# Exploring a minibinder for a bacterial Hsp90 ATPase activator homologue

The target is a bacterial Activator of Hsp90 ATPase homologue 1/2-like C-terminal domain-containing protein.

Target sequence: MPDIVHLVTINADTLAVYRAITEQKGLSNWWTRDTIAKPEINSIAEFKFGKKYHNKMRITELIPNKKVTWKCEQADPEWVGTTLVFDLKDKGDQTILRFAHKNWKETTDFFANCNYHWGWYMTSLKNYCETGKGTPYVDK

Starting binder: DDIRYGDFSLRELRRLADDYAPFGLYNAVQREAARKGLSSEEGRAIFAAYFMADYLPEFRRRHQ

A model of the two together, with the target as the first chain:
């Protein structure tokens, strides 16, 4: 089962990155403005893109400052059952983030296009953590 | 004065983008292509042309 993977060096400590990927304020500032989330095991985080694209992610793993895992329960059919994994390695005032969108059935064109957009949002996350300003999706 | 990408008008593509972009757009285009009787390959070519020429420049502008 193929995975999308991005390796990102972020000039912020692991606590800052962990908060950015678990708290509603963080998520809404790098991924999409329309976010409902809280950092609790088995909670459902909700993300909206455009008028008709609504994702629901179950938080399945929270290891403070080290790892966050989401299971996709509602989204495009190719996303349902996949997992998103954020692995953080502490390098002092830097974090090495290994992001993975795992367990796709195959490398479809949709997989490839998602890979492209994940690169943008990993840069958004990096920028948010380093400057306080990301580039999240914002509905018009 | 409709700009066209094969059997799609630019207006149709922008409506799909308003509804489904960024992550849902590719499959929305393919579903509409199938509804129009197009092959998956034709839908891919339409998306690729639209994505580079219209969608991506606007996406970048919105995220500055």
């Amino acid at each position: 089962m193929p995975d999308i993977v991005h390796l990102v060096t972020i000039n912020a400590d692991t606590l800052a990155v962990y908060r950015a990927i678990t708290e509603q304020k963080g998520l809404s500032n790098w991924w999409t403005r329309d976010t409902i989330a809280k950092p609790e095991i088995n909670s459902i985080a909700e993300f909206k893109f455009g008028k008709k694209y609504h994702n629901k992610m179950r938080i399945t793993e929270l290891i403070p400052n080290k790892k966050v895992t989401w299971k996709c329960e509602q989204a495009d059919p190719e996303w349902v059952g996949t997992t998103l994994v954020f692995d953080l390695k502490d390098k002092g005032d830097q974090t090495i983030l290994r992001f993975a969108h795992k367990n796709w059935k195959e490398t479809t064109d949709f997989f490839a296009n998602c890979n492209y957009h994940w690169g943008w949002y990993m840069t958004s996350l990096k920028n948010y953590c380093e400057t306080g300003k990301g580039t999240p999706y914002v509905d018009k | 004065d409709d700009i066209r990408y094969g059997d799609f008008s630019l207006r149709e593509l922008r409506r799909l983008a308003d509804d489904y972009a960024p992550f849902g757009l590719y499959n929305a285009v393919q579903r509409e292509a199938a509804r129009k009787g197009l092959s998956s390959e034709e839908g891919r070519a339409i998306f690729a042309a639209y994505f580079m020429a219209d969608y991506l420049p606007e996406f970048r502008r919105r995220h500055q």

Every structure and binding change here is a computational prediction, not an experimental observation.

## What happens when binder asparagine 27 changes to glutamine?

The mutant is predicted to bind worse. From helix 2, Asn27 hydrogen-bonds to the target's Asp76 and Glu78 and rests against its Phe110. Glutamine's extra carbon may misplace the amide, though this mutant's pose is too uncertain to tell. The starting design remains the incumbent.

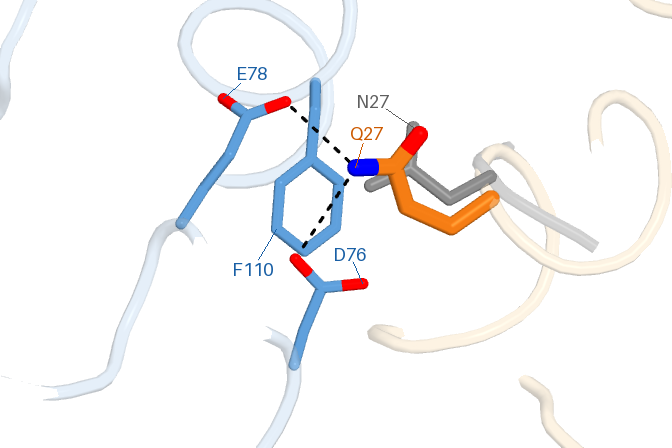
Asparagine 27 to glutamine near Asp76, Glu78 and Phe110, with the old side chain gray, the new one orange and target residues blue. In every panel, a dashed line is a polar contact in that particular model; the discussion ignores those that don't recur across predictions.

## How does tyrosine 55 to arginine fare?

Predicted affinity decreases, so Tyr55 stays. This helix 3 residue hydrogen-bonds to the target's His117, and a flexible cation may be a poor stand-in for its rigid phenol. Without a reliable pose for the mutant, that explanation is tentative.

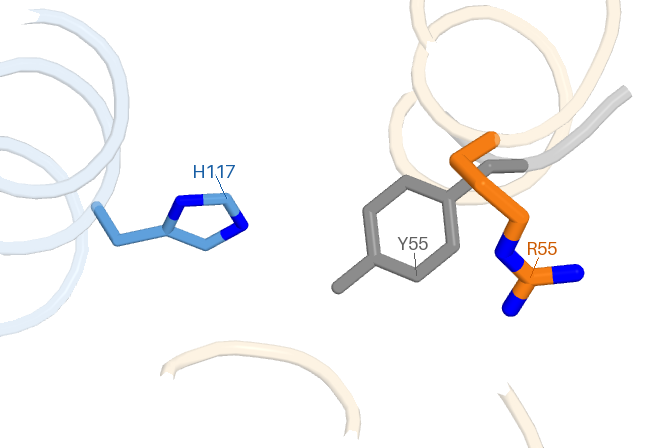
Tyrosine 55 to arginine beside the target's His117.

## What about alanine 21 to glycine?

This mutant is expected to be a much stronger binder and becomes the incumbent. Ala21, in the loop after helix 1, only grazes the target's Phe49, Gly50 and Tyr137, and glycine still brushes Phe49 and Tyr137. Binder Asp18 and Phe59 even lose contacts, so the explanation may lie in the backbone: glycine allows angles that alanine disfavors, which could help the loop settle.

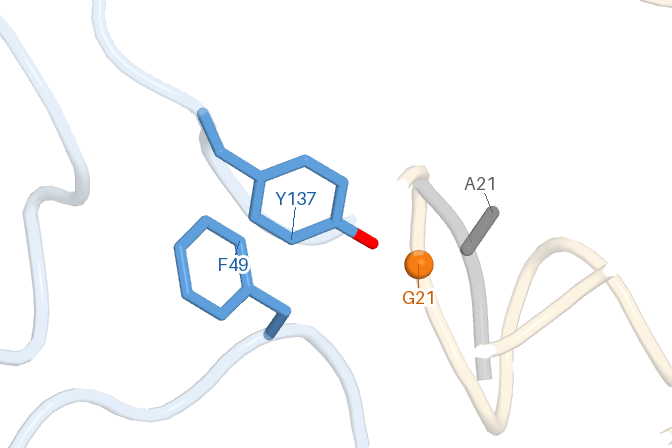
Alanine 21 to glycine near the target's Phe49 and Tyr137.

## Does arginine 62 to methionine make a difference?

Predicted affinity is essentially unchanged, and the incumbent stands. Near the end of helix 3, Arg62 hydrogen-bonds to the backbone of target Val138 and leans on Lys140. Methionine makes no lasting contact, suggesting that these interactions contribute little.

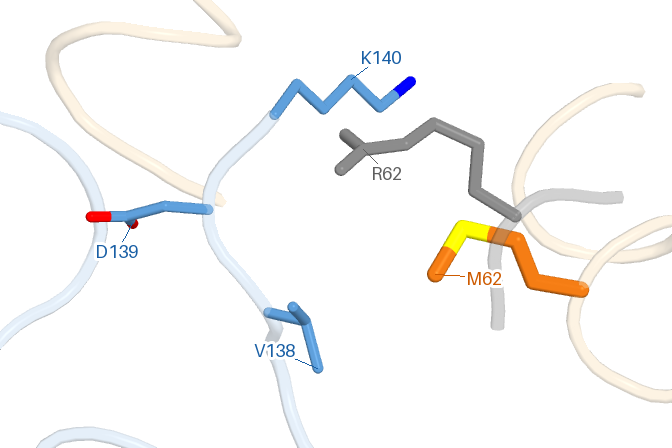
Arginine 62 to methionine near the target's Val138, Asp139 and Lys140.

## What comes of pairing alanine 17 to arginine with methionine 52 to arginine?

Together they are predicted to stabilize the complex, and both join the incumbent. Position 17, in helix 1, only skims the target's Tyr137 before and after, while position 52, in helix 3, has no persistent partner either way. Binder Phe59 does gain packing against target His117 and Tyr121. The benefit may be indirect, and neither substitution can be credited alone.

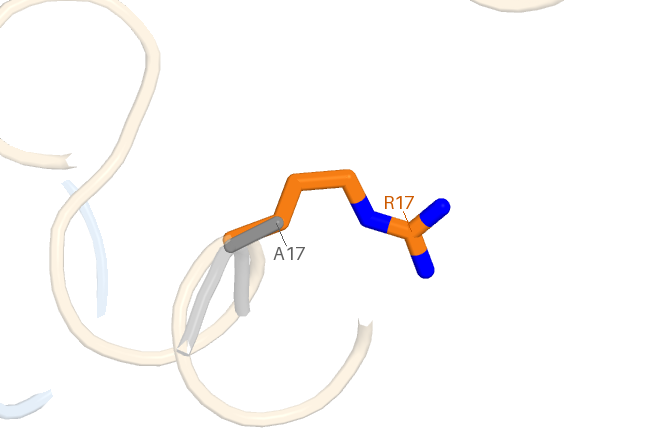
Alanine 17 to arginine, with no target residue close enough to draw.

## And asparagine 27 to histidine with arginine 62 to histidine?

The pair is expected to leave affinity about where it was and is not adopted. His27 preserves the hydrogen bonds to target Asp76 and Glu78, so another compact polar group seems acceptable here. His62 trades proximity to the like-charged target Lys140 for a hydrogen bond to the backbone of Pro136. Meanwhile, binder Tyr26 loses its bond to target Asp109, perhaps offsetting any gains.

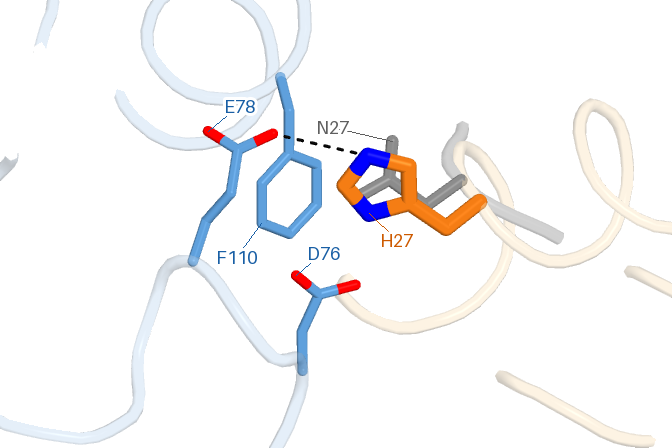
Asparagine 27 to histidine beside the target's Asp76, Glu78 and Phe110.

## What does tyrosine 55 to phenylalanine do?

It is expected to reduce affinity, leaving the incumbent in place. The ring still lies against the target's His117, but without a hydroxyl it cannot make the hydrogen bond. Binder Phe59 also slips off that histidine. New bonds from binder Pro22 and His63 apparently do not compensate.

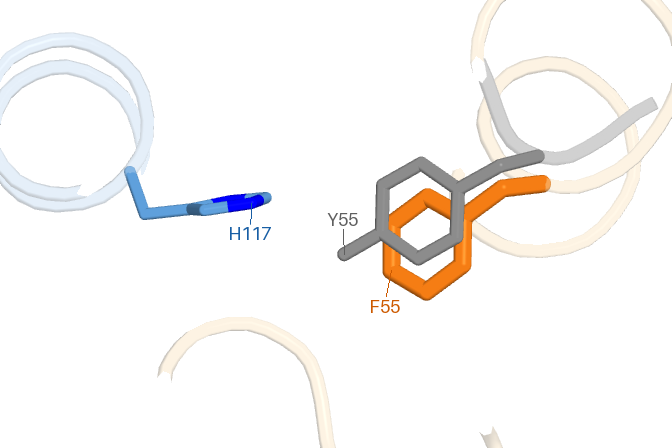
Tyrosine 55 to phenylalanine beside the target's His117.

## How do phenylalanine 51 to tyrosine and arginine 60 to asparagine fare?

These helix 3 substitutions are predicted to destabilize the complex and are dropped. Tyr51 gains a hydrogen bond to target Asn113 and stays against His117, but gives up Tyr116. Asn60 bonds to target Tyr116 instead of lying on Trp120 as arginine did. Trading packing for hydrogen bonds looks unfavorable here, though either substitution could be responsible.

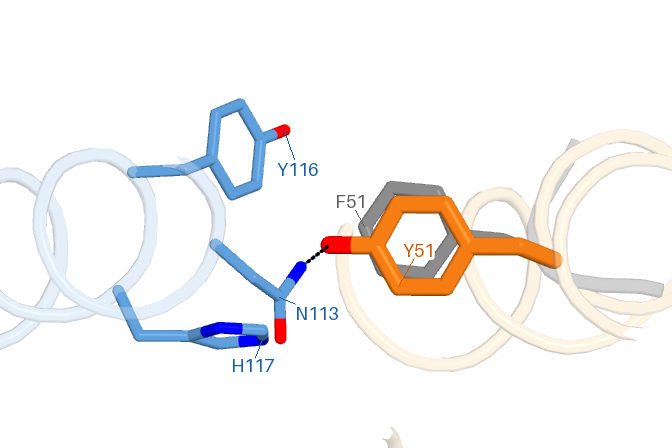
Phenylalanine 51 to tyrosine near the target's Asn113, Tyr116 and His117.

## What about asparagine 27 to methionine with phenylalanine 51 to tryptophan?

The mutant is expected to be a weaker binder and is set aside. Met27 still touches the target's Phe110 but cannot replace the hydrogen bonds to Asp76 and Glu78. Trp51 meets the same target residues as phenylalanine, Tyr116 and His117. The lost bonds are the likelier cause, although the larger ring may also carry a cost.

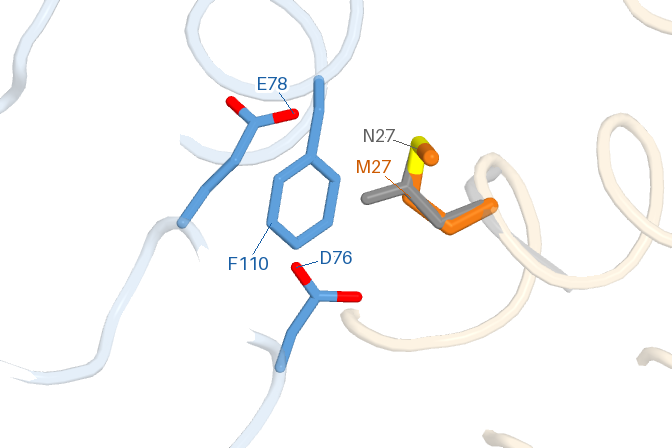
Asparagine 27 to methionine beside the target's Asp76, Glu78 and Phe110.

## What follows from asparagine 27 to tyrosine plus tyrosine 55 to serine?

Predicted affinity decreases sharply, and neither is kept. Bulky Tyr27 presses against the target's acidic pair but hydrogen-bonds only to Glu78. Ser55 has a hydroxyl yet seems too short to reach target His117, losing both the bond and the packing. Binder Tyr26, Leu56 and Phe59 also shed contacts, suggesting a wider loosening.

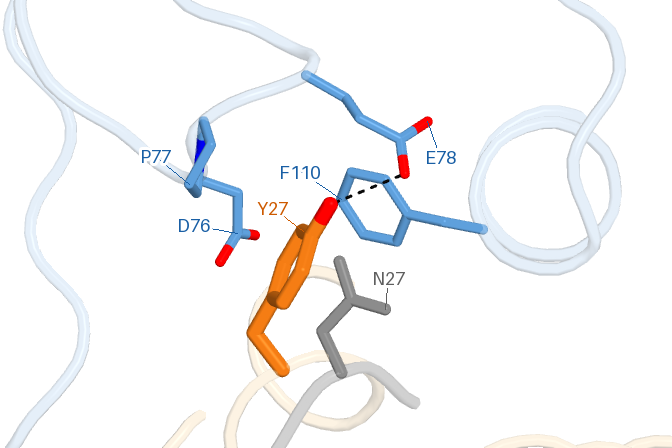
Asparagine 27 to tyrosine near the target's Asp76, Pro77, Glu78 and Phe110.

## Does tyrosine 20 to arginine change anything?

The mutant is predicted to bind worse, so Tyr20 remains at the end of helix 1, against the target's Lys52. Arginine keeps that contact, adds a hydrogen bond to the lysine's backbone and reaches target Tyr53. These gains do not explain the result, but placing a positive charge beside lysine might.

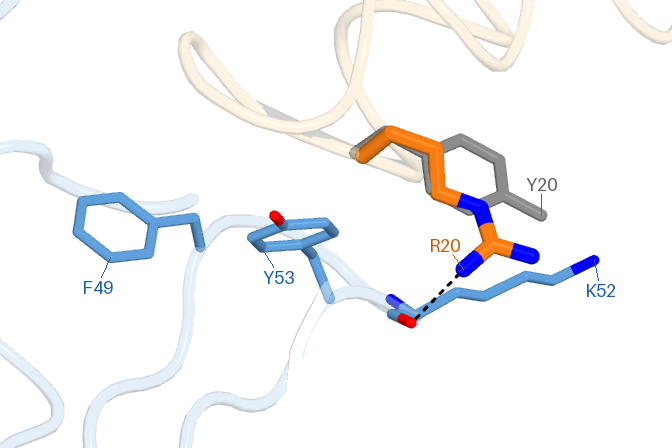
Tyrosine 20 to arginine near the target's Phe49, Lys52 and Tyr53.

## What happens with phenylalanine 23 to serine?

This substitution is predicted to destabilize the complex severely and is discarded. From the loop, Phe23 fills a largely aromatic pocket formed by the target's Trp31, Phe49, Tyr53, Trp79, Cys114, His117, Trp118 and Tyr121. Small, polar serine touches only Tyr53, presumably leaving a cavity. Binder Pro22, Phe51 and Phe59 lose packing too.

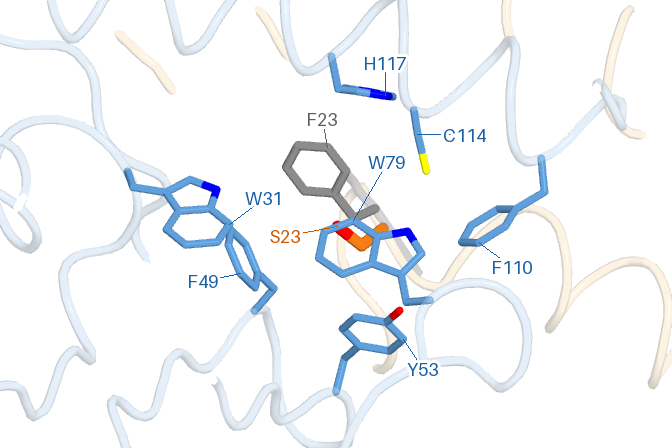
Phenylalanine 23 to serine amid the target's Trp31, Phe49, Tyr53, Trp79, Phe110, Cys114 and His117.

## How about phenylalanine 47 to asparagine with arginine 62 to tyrosine?

The combination is expected to reduce affinity and is not carried forward. In helix 3, Phe47 covers the target's Asn113, a contact the smaller asparagine cannot sustain. Tyr62 removes a positive charge near target Lys140, nestles against it and Tyr137, and makes a backbone hydrogen bond with Val138. Losing Phe47 plausibly outweighs those additions, but the effects cannot be separated.

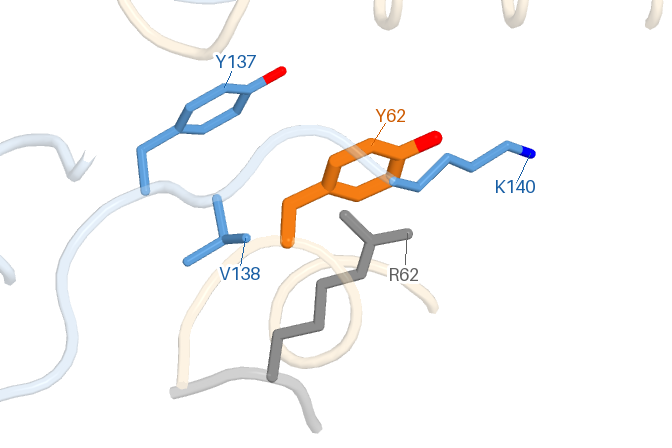
Arginine 62 to tyrosine near the target's Tyr137, Val138 and Lys140, with the old binder overlaid on the new pose.

## What do aspartate 18 to tyrosine and arginine 62 to tryptophan bring?

This mutant is expected to be a far weaker binder, and the incumbent holds. Asp18, in helix 1, has only glancing contacts, whereas Tyr18 lies against the target's Lys140. Trp62 finds no stable partner. Binder Phe59 and Arg60 lose hold of target Tyr121 and Trp120, respectively. The added bulk may displace helix 3, though the contacts do not fully explain so large a drop.

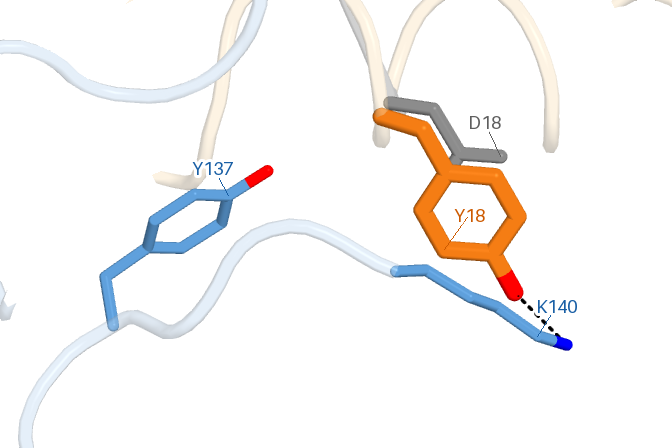
Aspartate 18 to tyrosine near the target's Tyr137 and Lys140.

## And phenylalanine 23 to glutamine?

Predicted affinity falls steeply, so Phe23 is retained. Glutamine reaches the target's Phe49, Tyr53 and Trp79 but misses the rest of the pocket. A flexible polar amide probably cannot replace a flat hydrophobic ring among these aromatic walls.

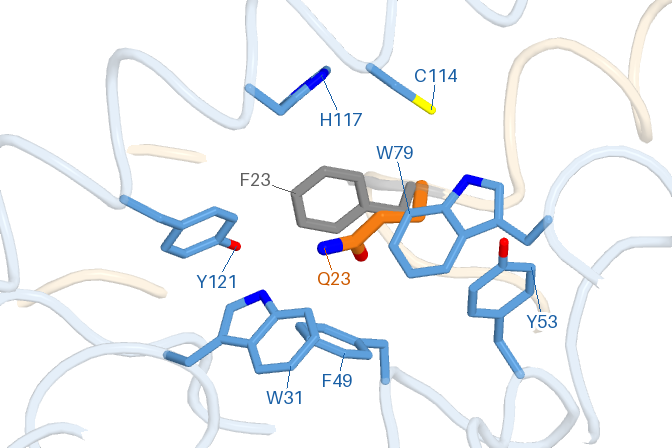
Phenylalanine 23 to glutamine amid the target's Trp31, Phe49, Tyr53, Trp79, Cys114, His117 and Tyr121.

## How does arginine 60 to leucine fare?

It is expected to enhance affinity, making this mutant the incumbent. Both side chains rest on the target's Trp120, but leucine offers a compact, uncharged surface that may suit the indole better. Nearby, binder His63 gains a hydrogen bond to target Thr135.

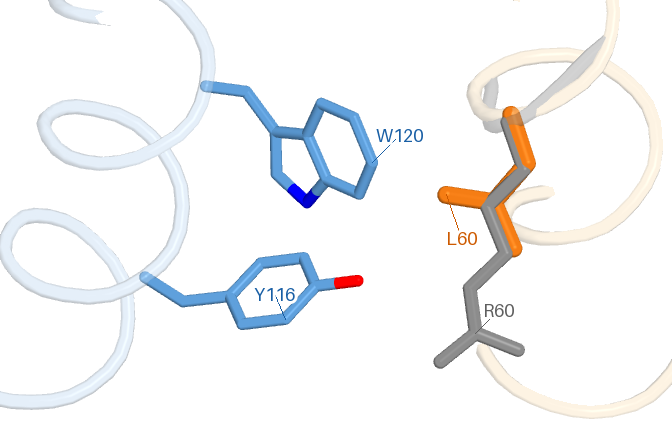
Arginine 60 to leucine beside the target's Tyr116 and Trp120.

## What about aspartate 19 to asparagine with phenylalanine 23 to tyrosine?

The pair is predicted to bind much worse and is not kept. In helix 1, Asp19 makes backbone hydrogen bonds with the target's Lys51 and Lys52, which neutral Asn19 merely brushes. Tyr23 retains target Phe49, Trp79 and Cys114 and picks up Phe110, but loses the other pocket walls. Its hydroxyl may be hard to bury, although either substitution could drive the loss.

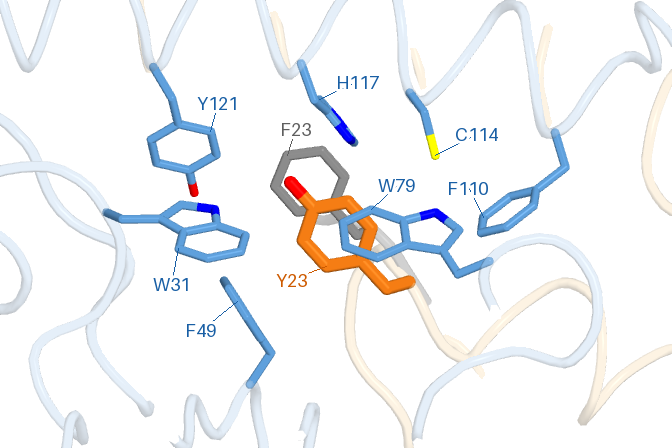
Phenylalanine 23 to tyrosine amid the target's Trp31, Phe49, Trp79, Phe110, Cys114, His117 and Tyr121.

## What does this target want from a binder?

The best design combines alanine 17 to arginine, alanine 21 to glycine, methionine 52 to arginine and arginine 60 to leucine. It has a confidently modelled interface and is predicted to bind far better than the starting design.

Final binder: DDIRYGDFSLRELRRLRDDYGPFGLYNAVQREAARKGLSSEEGRAIFAAYFRADYLPEFLRRHQ

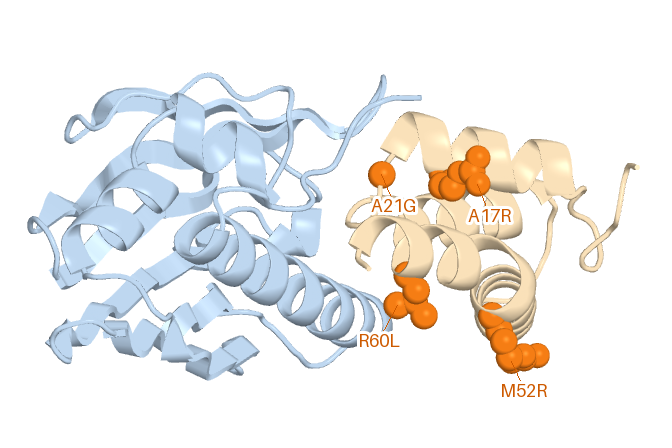
The final complex, with the target pale blue, the binder pale orange and the side chains that differ from the start as orange spheres.

The predictions favor a binder loop with glycine at 21, Pro22 against the target's aromatic rings and, above all, Phe23 in the pocket. Ahead of it, they favor Asp19 and Tyr20 beside the target's lysines. Helix 2 supplies polar contacts: Tyr26 bonds to target Asp109, and a compact hydrogen-bonding residue at 27 meets target Asp76 and Glu78.

Along helix 3, binder Arg44 forms a salt bridge with target Asp109. The favored surface then turns largely hydrophobic, with binder Phe47, Phe51, Leu56, Phe59 and Leu60 covering the target helix from Asn113 to Tyr121. Position 55 appears to need both tyrosine's ring and its hydroxyl for target His117, while position 62 seems to contribute little.

The predictions argue against polar groups in the pocket, a positive charge at 20, long replacements at 27 and bulky aromatics at 18 and 62 together. They also discourage giving up packing along helix 3, even in exchange for new hydrogen bonds.